# Nanobody substitutions against a nuclear transport factor 2 family protein

The target was a nuclear transport factor 2 family protein from Erysipelotrichales.

Target sequence: MKEDLIIEWFQSWFDSHWNNFEVIFESDAYYSESWGPEYKGIIEIKKWFNDWHEHFKLDKWEIKQFIHTNKHSIVEWHFSCIDLDGVHEFDGISLIEWSPNSLIKSLKEFGSSLPKYDPFEQL

Starting nanobody, numbered sequentially along the chain: QVQLQESGGGLVQAGGSLRLSCAASGNIFRIFRMGWYRQAPGKEREFVAGINSRGTYYADSVKGRFTISRDNAKNTVYLQMNSLKPEDTAVYYCAAVERYTLDKYWGQGTQVTVSS

Structure prediction before any mutation:
């Protein structure tokens, strides 16, 4: 159930007119992106979702694994999107805190740069 | 691999109804969501309706007029389209979304034409 909710959140980004935030997030949910932006409550998350889709096209948001505890989930993923400047790609995780209603209370994204490289390869 | 076979498109007058079908075969156990998208000439493909373990989902433009349903025994989803409007004219594509990659498998598309 928790996994299916997370998968639905990821899948929603492929449907730019999706509007079912209340079945994913608590009304006062917290959401932060890895590079600094934060969104407090569903109204701000929805505005971000809509604004993002005006400027970007999602290419890939692939789930690699889940790690669950009693109150939290971590989802490891790979992300790719396209704008006027080209393709933007990175790995990351989402640290999710669950509410008593089994909705997302808090989601924090942490990014990891691509491409990976061998720092010891001859230069 | 997943194969999707669509049927049910056609020509209908405004206010009429059509029912689309999409049968899935192959590695169906990895499917998270099945649904319908449409593409009008000169426009991008857009979401219409979807069904998964969490329920049914609709684009705002079709809510109350279209109904998605699933027959698990036949691995088939249906789109019942009522109160059709000329702006519903498009090629309708069945799609299946893989559970973790979120990649889509597409049907060949079926034309729906709504005359005024």
């Amino acid at each position: 159930m928790k996994e299916d909710l997370i998968i639905e959140w990821f899948q929603s980004w492929f449907d730019s007119h999706w509007n079912n935030f209340e079945v994913i997030f608590e009304s006062d949910a917290y959401y932060s992106e890895s590079w600094g932006p934060e969104y407090k409550g569903i109204i701000e998350i929805k505005k971000w979702f809509n604004d993002w889709h005006e400027h970007f096209k999602l290419d890939k948001w692939e789930i690699k694994q889940f790690i669950h505890t009693n109150k939290h989930s971590i989802v490891e993923w790979h992300f790719s999107c396209i704008d006027l400047d080209g393709v933007h790609e990175f790995d990351g995780i989402s640290l999710i805190e669950w509410s008593p209603n089994s909705l997302i209370k808090s989601l924090k994204e942490f990014g990891s740069s691509l491409p990976k490289y061998d720092p010891f390869e001859q230069l | 691999q997943v194969q999707l076979q669509e049927s049910g498109g056609g020509l209908v007058q405004a206010g009429g109804s059509l029912r689309l079908s999409c049968a899935a075969s192959g590695n169906i156990f990895r499917i998270f969501r099945m649904g319908w998208y449409r593409q009008a000439p000169g426009k991008e493909r857009e979401f219409v309706a979807g069904i998964n373990s969490r329920g049914t989902y609709y684009a705002d433009s079709v809510k109350g007029r279209f109904t998605i349903s699933r027959d698990n025994a036949k691995n088939t989803v249906y789109l019942q389209m009522n109160s059709l409007k000329p702006e519903d004219t498009a090629v309708y594509y069945c799609a299946a979304v893989e559970r973790y990659t979120l990649d889509k498998y597409w049907g060949q598309g079926t034309q729906v034409t709504v005359s005024s």

All structures and binding effects described here were computed, not measured.

## Leu102→Tyr

Leu102→Tyr, in CDR3, was predicted to be severely damaging relative to the starting nanobody, which remained the template. The leucine had rested against target Phe10 and Phe14, whereas the mutant could not be placed reliably on the target. A longer, rigid side chain with a polar tip may have been a poor fit for this hydrophobic patch.

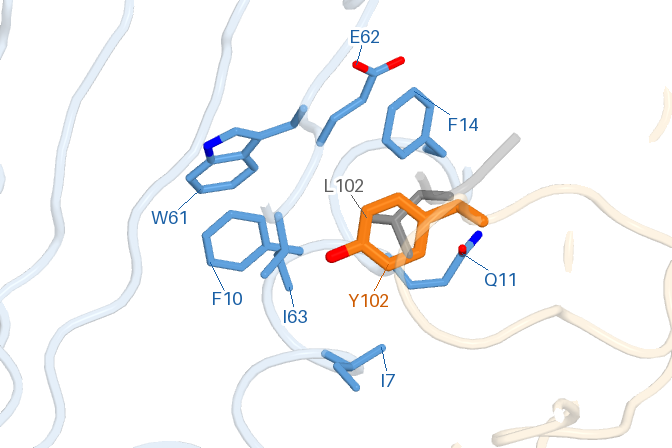
Leu102→Tyr, with the old side chain in gray, the new one in orange and target residues, including Phe10 and Phe14, in blue. Dashes in these pictures mark polar contacts in a single prediction; the text goes by what most predictions agree on, which may be fewer bonds.

## Arg99→Phe

The modelled interface deteriorated sharply with Arg99→Phe in CDR3. The arginine had formed a salt bridge with target Asp4 while lying against Ile7, and no credible complex emerged without it. Phenylalanine could in principle supply the nonpolar contact but not the charge pairing, suggesting that the salt bridge mattered.

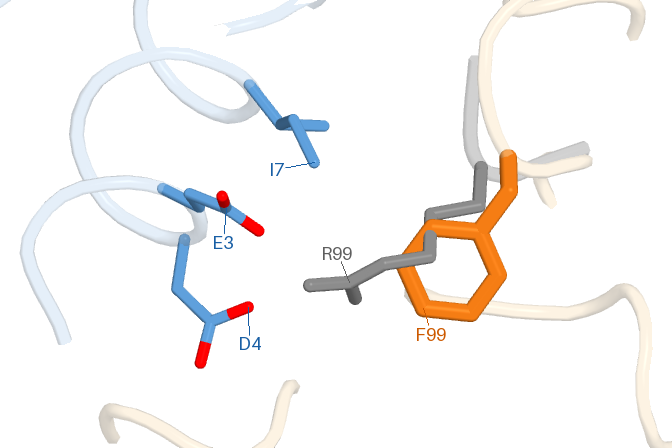
Arg99→Phe beside target Glu3, Asp4 and Ile7.

## Tyr100→Glu

Tyr100→Glu, also in CDR3, was computed to be highly unfavorable. The tyrosine had contacted target Ile7 and Phe66, and its backbone had hydrogen-bonded to that of Ile63. The mutant's binding mode was uncertain. Glutamate can make the same backbone bond, so the likelier problem was a negative charge beside hydrophobic residues on an already acidic surface.

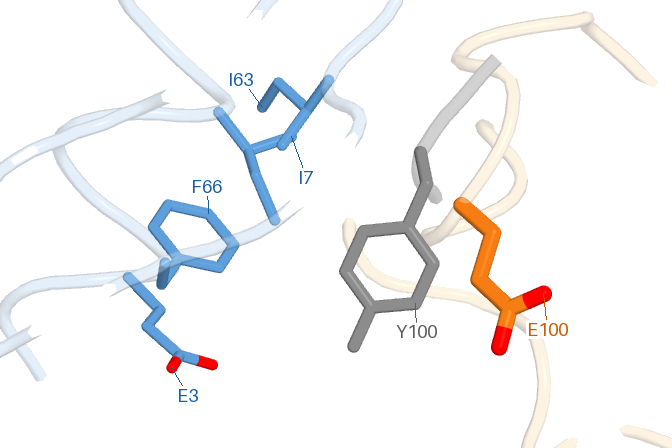
Tyr100→Glu with target Glu3, Ile7, Ile63 and Phe66.

## Phe32→Gly

In CDR1, Phe32→Gly was predicted to impair binding greatly. The ring had covered Asp4, Ile7 and Glu8 on the target's N-terminal helix, and the mutant had no well-defined docking position. Glycine removes that whole contact surface and makes a loop more flexible, either of which could have contributed.

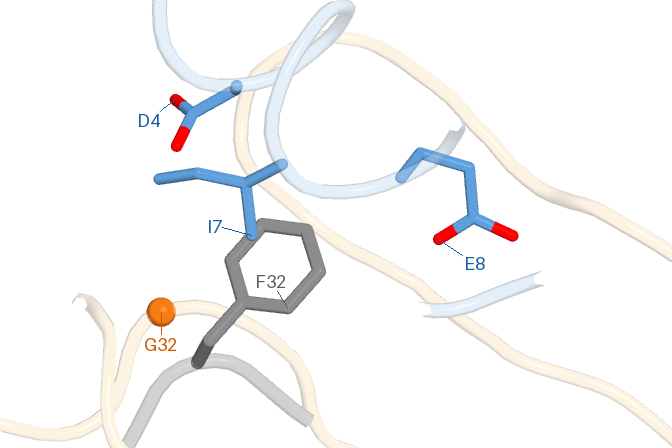
Phe32→Gly next to target Asp4, Ile7 and Glu8.

## Tyr57→Ser

The CDR2 substitution Tyr57→Ser was predicted to be damaging. The tyrosine had hydrogen-bonded to target Glu8 and leaned on both Glu8 and Asn20. The mutant's placement was too uncertain to assign contacts, but serine probably held its hydroxyl too close to the backbone to stand in for tyrosine's.

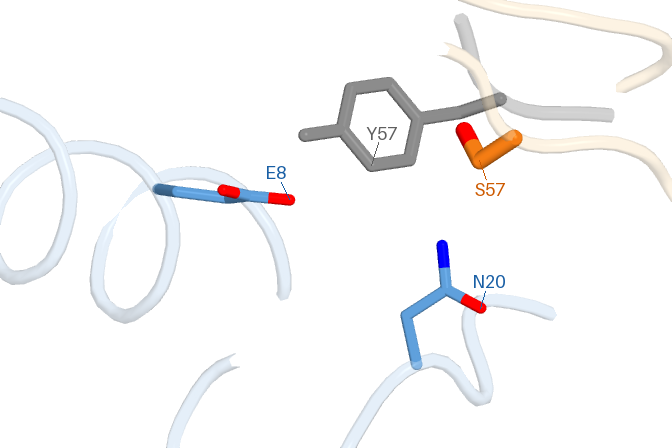
Tyr57→Ser with target Glu8 and Asn20.

## Phe29→Asp

Phe29→Asp, in CDR1, was predicted to be advantageous, and this mutant became the template. Neither residue made a persistent contact with the target, and elsewhere binder Tyr100 lost its packing against target Ile7. The contacts therefore did not explain the gain.

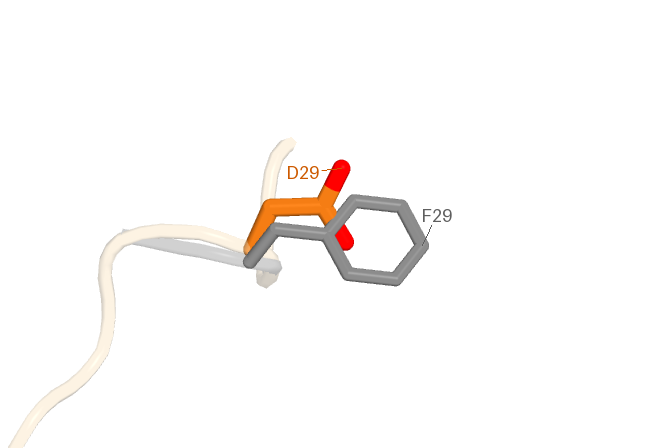
Phe29→Asp, with no target residue near enough to be drawn.

## Tyr100→Leu

On the Asp29 template, Tyr100→Leu was predicted to be tolerated, with no clear gain, and was not carried forward. Leucine preserved both the backbone hydrogen bond and the packing with target Ile63. The contact with target Phe66 disappeared, while binder Phe47 picked up one with target Trp18. An aromatic ring thus seemed dispensable here, which pointed to charge as the trouble with glutamate.

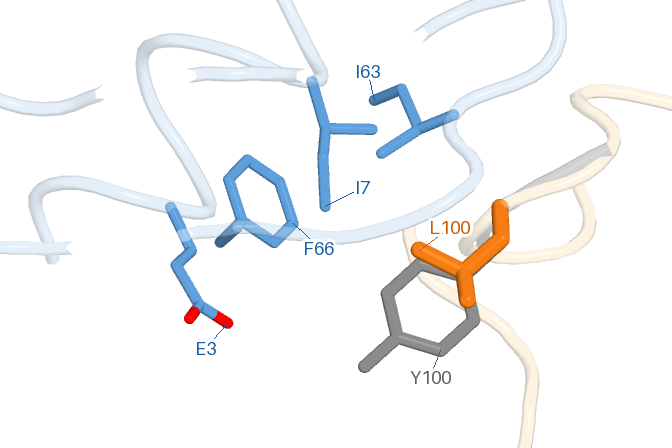
Tyr100→Leu among target Glu3, Ile7, Ile63 and Phe66.

## Asn52→Met

Asn52→Met, in CDR2, was computed to be strongly unfavorable. The asparagine had only grazed target Glu8, yet the mutant gave no dependable bound arrangement. That faint contact hardly explained so large a loss, although a longer, nonpolar side chain may have been difficult to accommodate near the target's carboxylates.

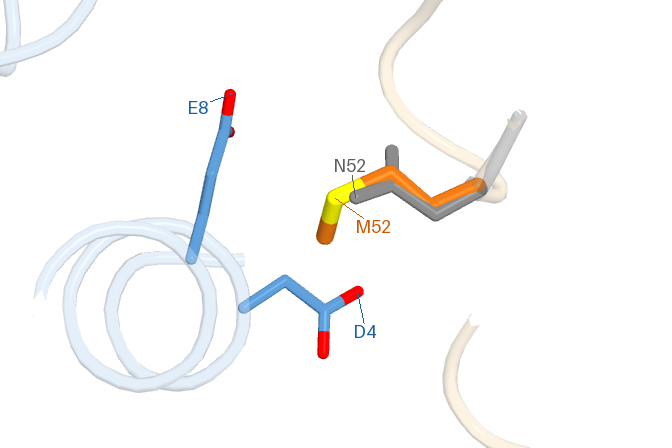
Asn52→Met, laid onto the template's pose, near target Asp4 and Glu8.

## Tyr58→Phe

The modelled interface improved with Tyr58→Phe in CDR2, which joined Asp29 in the template. Tyrosine had only brushed target Asn20, and phenylalanine made similarly marginal contacts with His17, Trp18, Asn19 and Asn20. Elsewhere, binder framework residue Phe47 gained packing against target Trp18, while binder Arg54 lost its hydrogen bond to the backbone of target Val23. Removing the hydroxyl may have helped indirectly, by letting the nanobody settle toward Trp18.

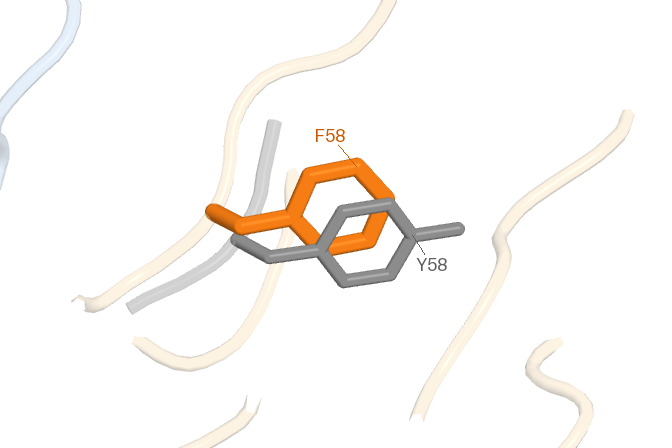
Tyr58→Phe, with no target residue close enough to appear.

## Arg33→Ser

Arg33→Ser, in CDR1, was predicted to improve binding substantially and was carried forward with Asp29 and Phe58. Arginine had formed salt bridges with target Glu8 and Asp15 and lain against Gln11. Serine instead hydrogen-bonded to Gln11 and contacted Trp18.

The surroundings changed too. Binder Phe47, Asn52 and Arg54 gained packing against target His17, Trp18 and Glu8, respectively. Binder Tyr37 lost a hydrogen bond to target Gln11 and its packing against Asp15, and binder Tyr57 no longer packed against target Glu8. A plausible reading is that the small side chain allowed a closer fit around Trp18, which was worth more than the salt bridges.

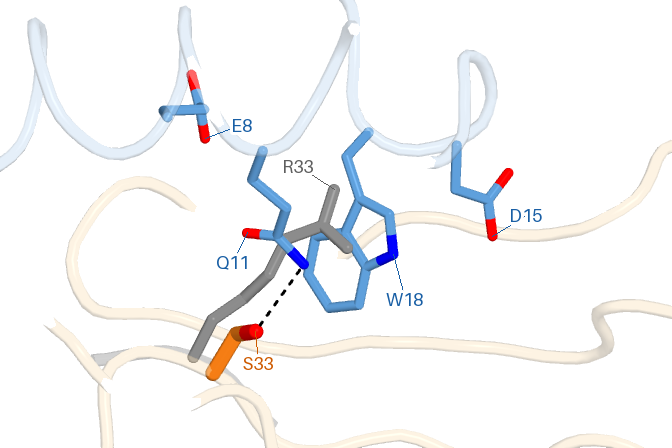
Arg33→Ser with target Glu8, Gln11, Asp15 and Trp18.

## Val97→His

Against the Ser33 template, the CDR3 substitution Val97→His was predicted to be very damaging. Histidine kept valine's contact with target Gln11 and reached Phe14 as well. However, binder Ser33 lost its packing with target Trp18, and binder Phe47 lost both His17 and Trp18. The bulkier ring seemed to gain its local contact by disturbing the neighboring patch.

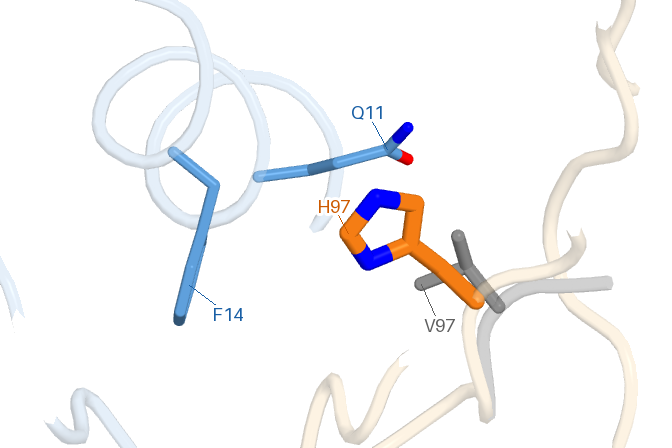
Val97→His beside target Gln11 and Phe14.

## Arg54→Lys

Arg54→Lys, in CDR2, was predicted to impair binding severely. In this template, arginine lay along target Asp4, Leu5 and Glu8, formed a salt bridge with Glu8 and hydrogen-bonded to the Val23 backbone. With lysine, no convincing complex was obtained. Positive charge alone was apparently insufficient, perhaps because the branched guanidinium group can engage separate acceptors that lysine's amine cannot span.

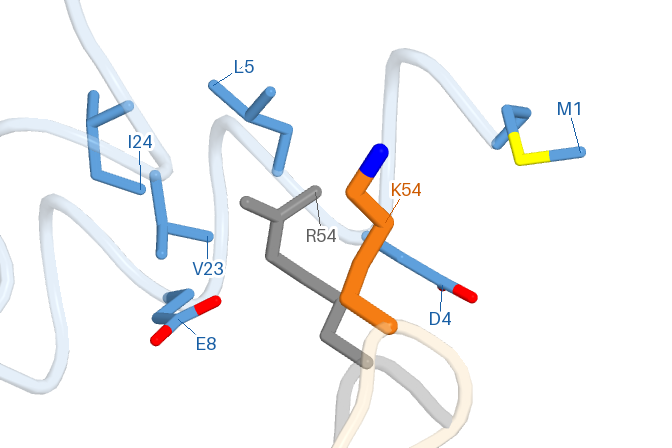
Arg54→Lys among target residues including Asp4, Leu5, Glu8 and Val23.

## Tyr100→Arg

Tyr100→Arg was computed to be roughly neutral, so the template kept tyrosine. Arginine retained the backbone hydrogen bond with target Ile63 and the packing against Ile63 and Phe66, and added a hydrogen bond to the Lys64 backbone. A close approach between the negative charges of binder Asp103 and target Glu62 also disappeared, yet these changes brought no net benefit. Like leucine, arginine has a nonpolar stretch, which may have been enough here.

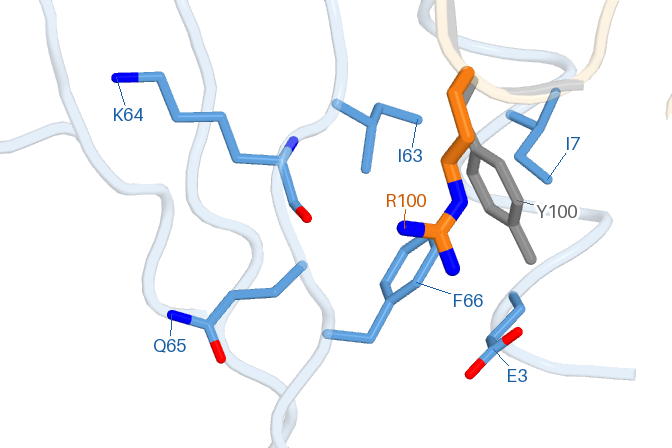
Tyr100→Arg with target residues including Ile63, Lys64 and Phe66.

## Arg54→Asn

With Arg54→Asn, the modelled interface deteriorated. Asparagine still touched target Asp4 and Glu8, and it hydrogen-bonded to Glu8 and the Asp4 backbone. It lacked arginine's salt bridge, its contact with Leu5 and its bond to the Val23 backbone. The penalty was smaller than for lysine, supporting the inference that hydrogen-bond geometry counted for more than simply keeping the charge.

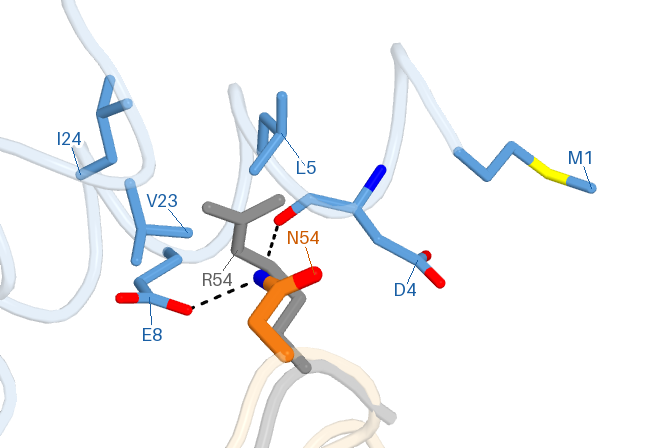
Arg54→Asn near target Asp4, Leu5, Glu8 and Val23.

## Arg99→Glu

Arg99→Glu was predicted to be highly damaging. The substitution removed the arginine that paired with target Asp4 and contacted Ile7, and left the nanobody's position unresolved. Repulsion from target Asp4 and nearby Glu3 was plausible. Since neutral phenylalanine had also fared very poorly, though, losing the salt bridge may have been sufficient.

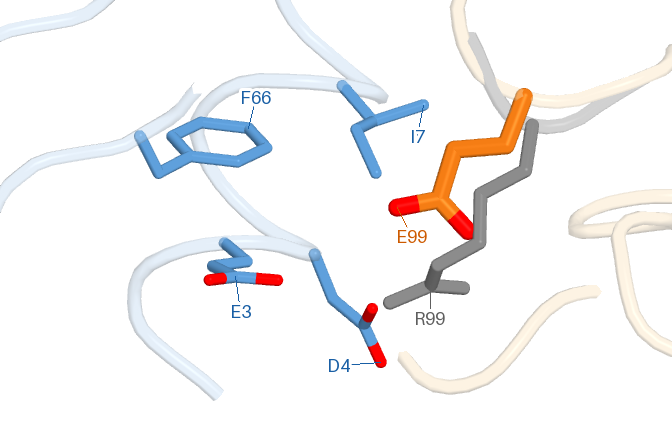
Arg99→Glu, laid onto the template's pose, with target Glu3, Asp4, Ile7 and Phe66.

## Thr101→Ile

In CDR3, Thr101→Ile was computed to be strongly unfavorable. Threonine had only skimmed target Trp61 and Glu62. Isoleucine packed against Glu62, and binder Tyr100 regained its contact with target Ile7. Meanwhile, binder Ser33 lost target Trp18, and binder Phe47 lost His17 and Trp18. As with Val97→His, extra bulk in CDR3 may have shifted the nanobody away from a more valuable patch.

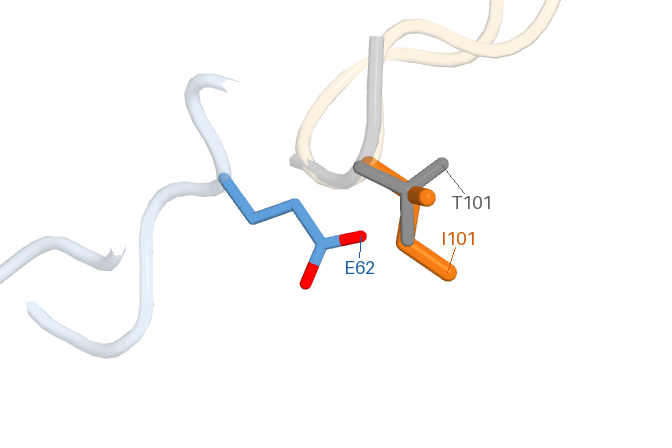
Thr101→Ile beside target Glu62.

## Leu102→His

Leu102→His was predicted to impair binding. Histidine kept leucine's contacts with target Phe10, Gln11 and Phe14 and added a hydrogen bond to the Trp61 backbone, while binder Thr101 gained packing against target Glu62. However, binder Ser33 and Phe47 both lost their packing with target Trp18, and binder Asn52 lost its hydrogen bond to target Glu8. Together with the tyrosine mutant, this suggested that rigid rings with polar groups suited the site less well than leucine.

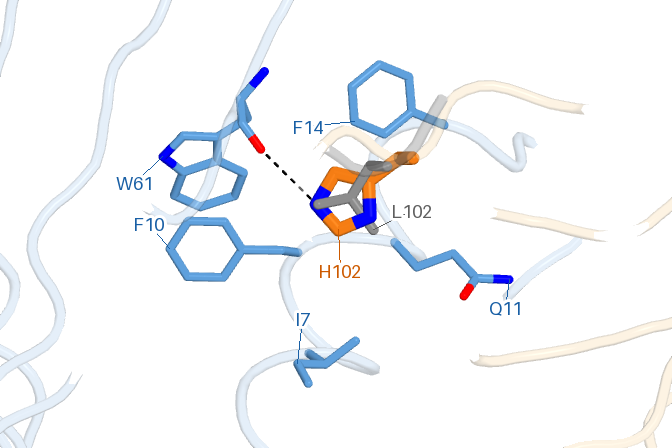
Leu102→His with target Ile7, Phe10, Gln11, Phe14 and Trp61.

## Phe29→Asp/Arg33→Ser/Tyr58→Phe

The best design overall carried Phe29→Asp/Arg33→Ser/Tyr58→Phe. It was computed to be far more favorable than the starting nanobody, and its interface was modelled with confidence.

Final sequence: QVQLQESGGGLVQAGGSLRLSCAASGNIDRIFSMGWYRQAPGKEREFVAGINSRGTYFADSVKGRFTISRDNAKNTVYLQMNSLKPEDTAVYYCAAVERYTLDKYWGQGTQVTVSS

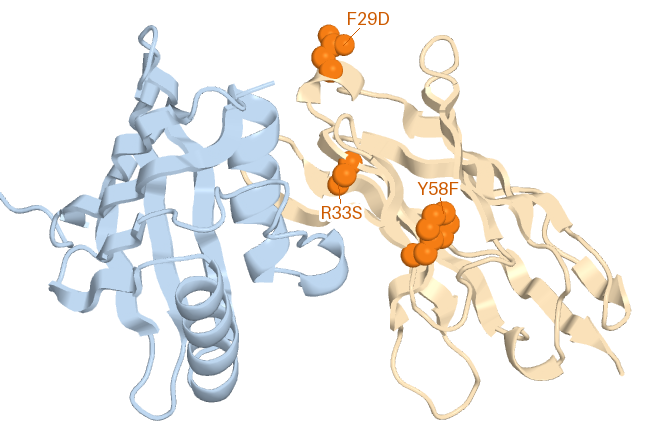
The whole final complex, with the target in pale blue, the binder in pale orange and the side chains of Phe29→Asp/Arg33→Ser/Tyr58→Phe as orange spheres.

## What this target wants from a binder

Along the target's acidic N-terminal helix, the predictions favored specific polar partners backed by packing. Binder Arg99 paired with target Asp4, Arg54 paired with Glu8, and the Phe32 ring lay across the helix. Binder Asn52 and Tyr57 hydrogen-bonded to target Glu8, and each was preferred to the replacement tried. Binder Ser53 and Tyr37 bonded to target Asp4 and Asp15, respectively, but were never varied.

Around target His17 and Trp18, the predictions favored a small polar residue at binder position 33, with Phe47 packing alongside. They also preferred Phe58 and Asp29, although direct contacts explained neither. In CDR3, aliphatic Leu102 suited target Phe10 and Phe14. Binder position 100 accepted tyrosine, leucine or arginine, each of which packed against target Ile63 and kept the backbone bond to it.

The changes to avoid, according to the predictions, were glutamate at binder position 99 or 100, replacing Arg54 or Arg99, stripping the ring from 32 or 57, and larger side chains at 52, 97, 101 or 102. Every mutant that gained CDR3 contacts while giving up packing on target Trp18 was predicted to bind less well.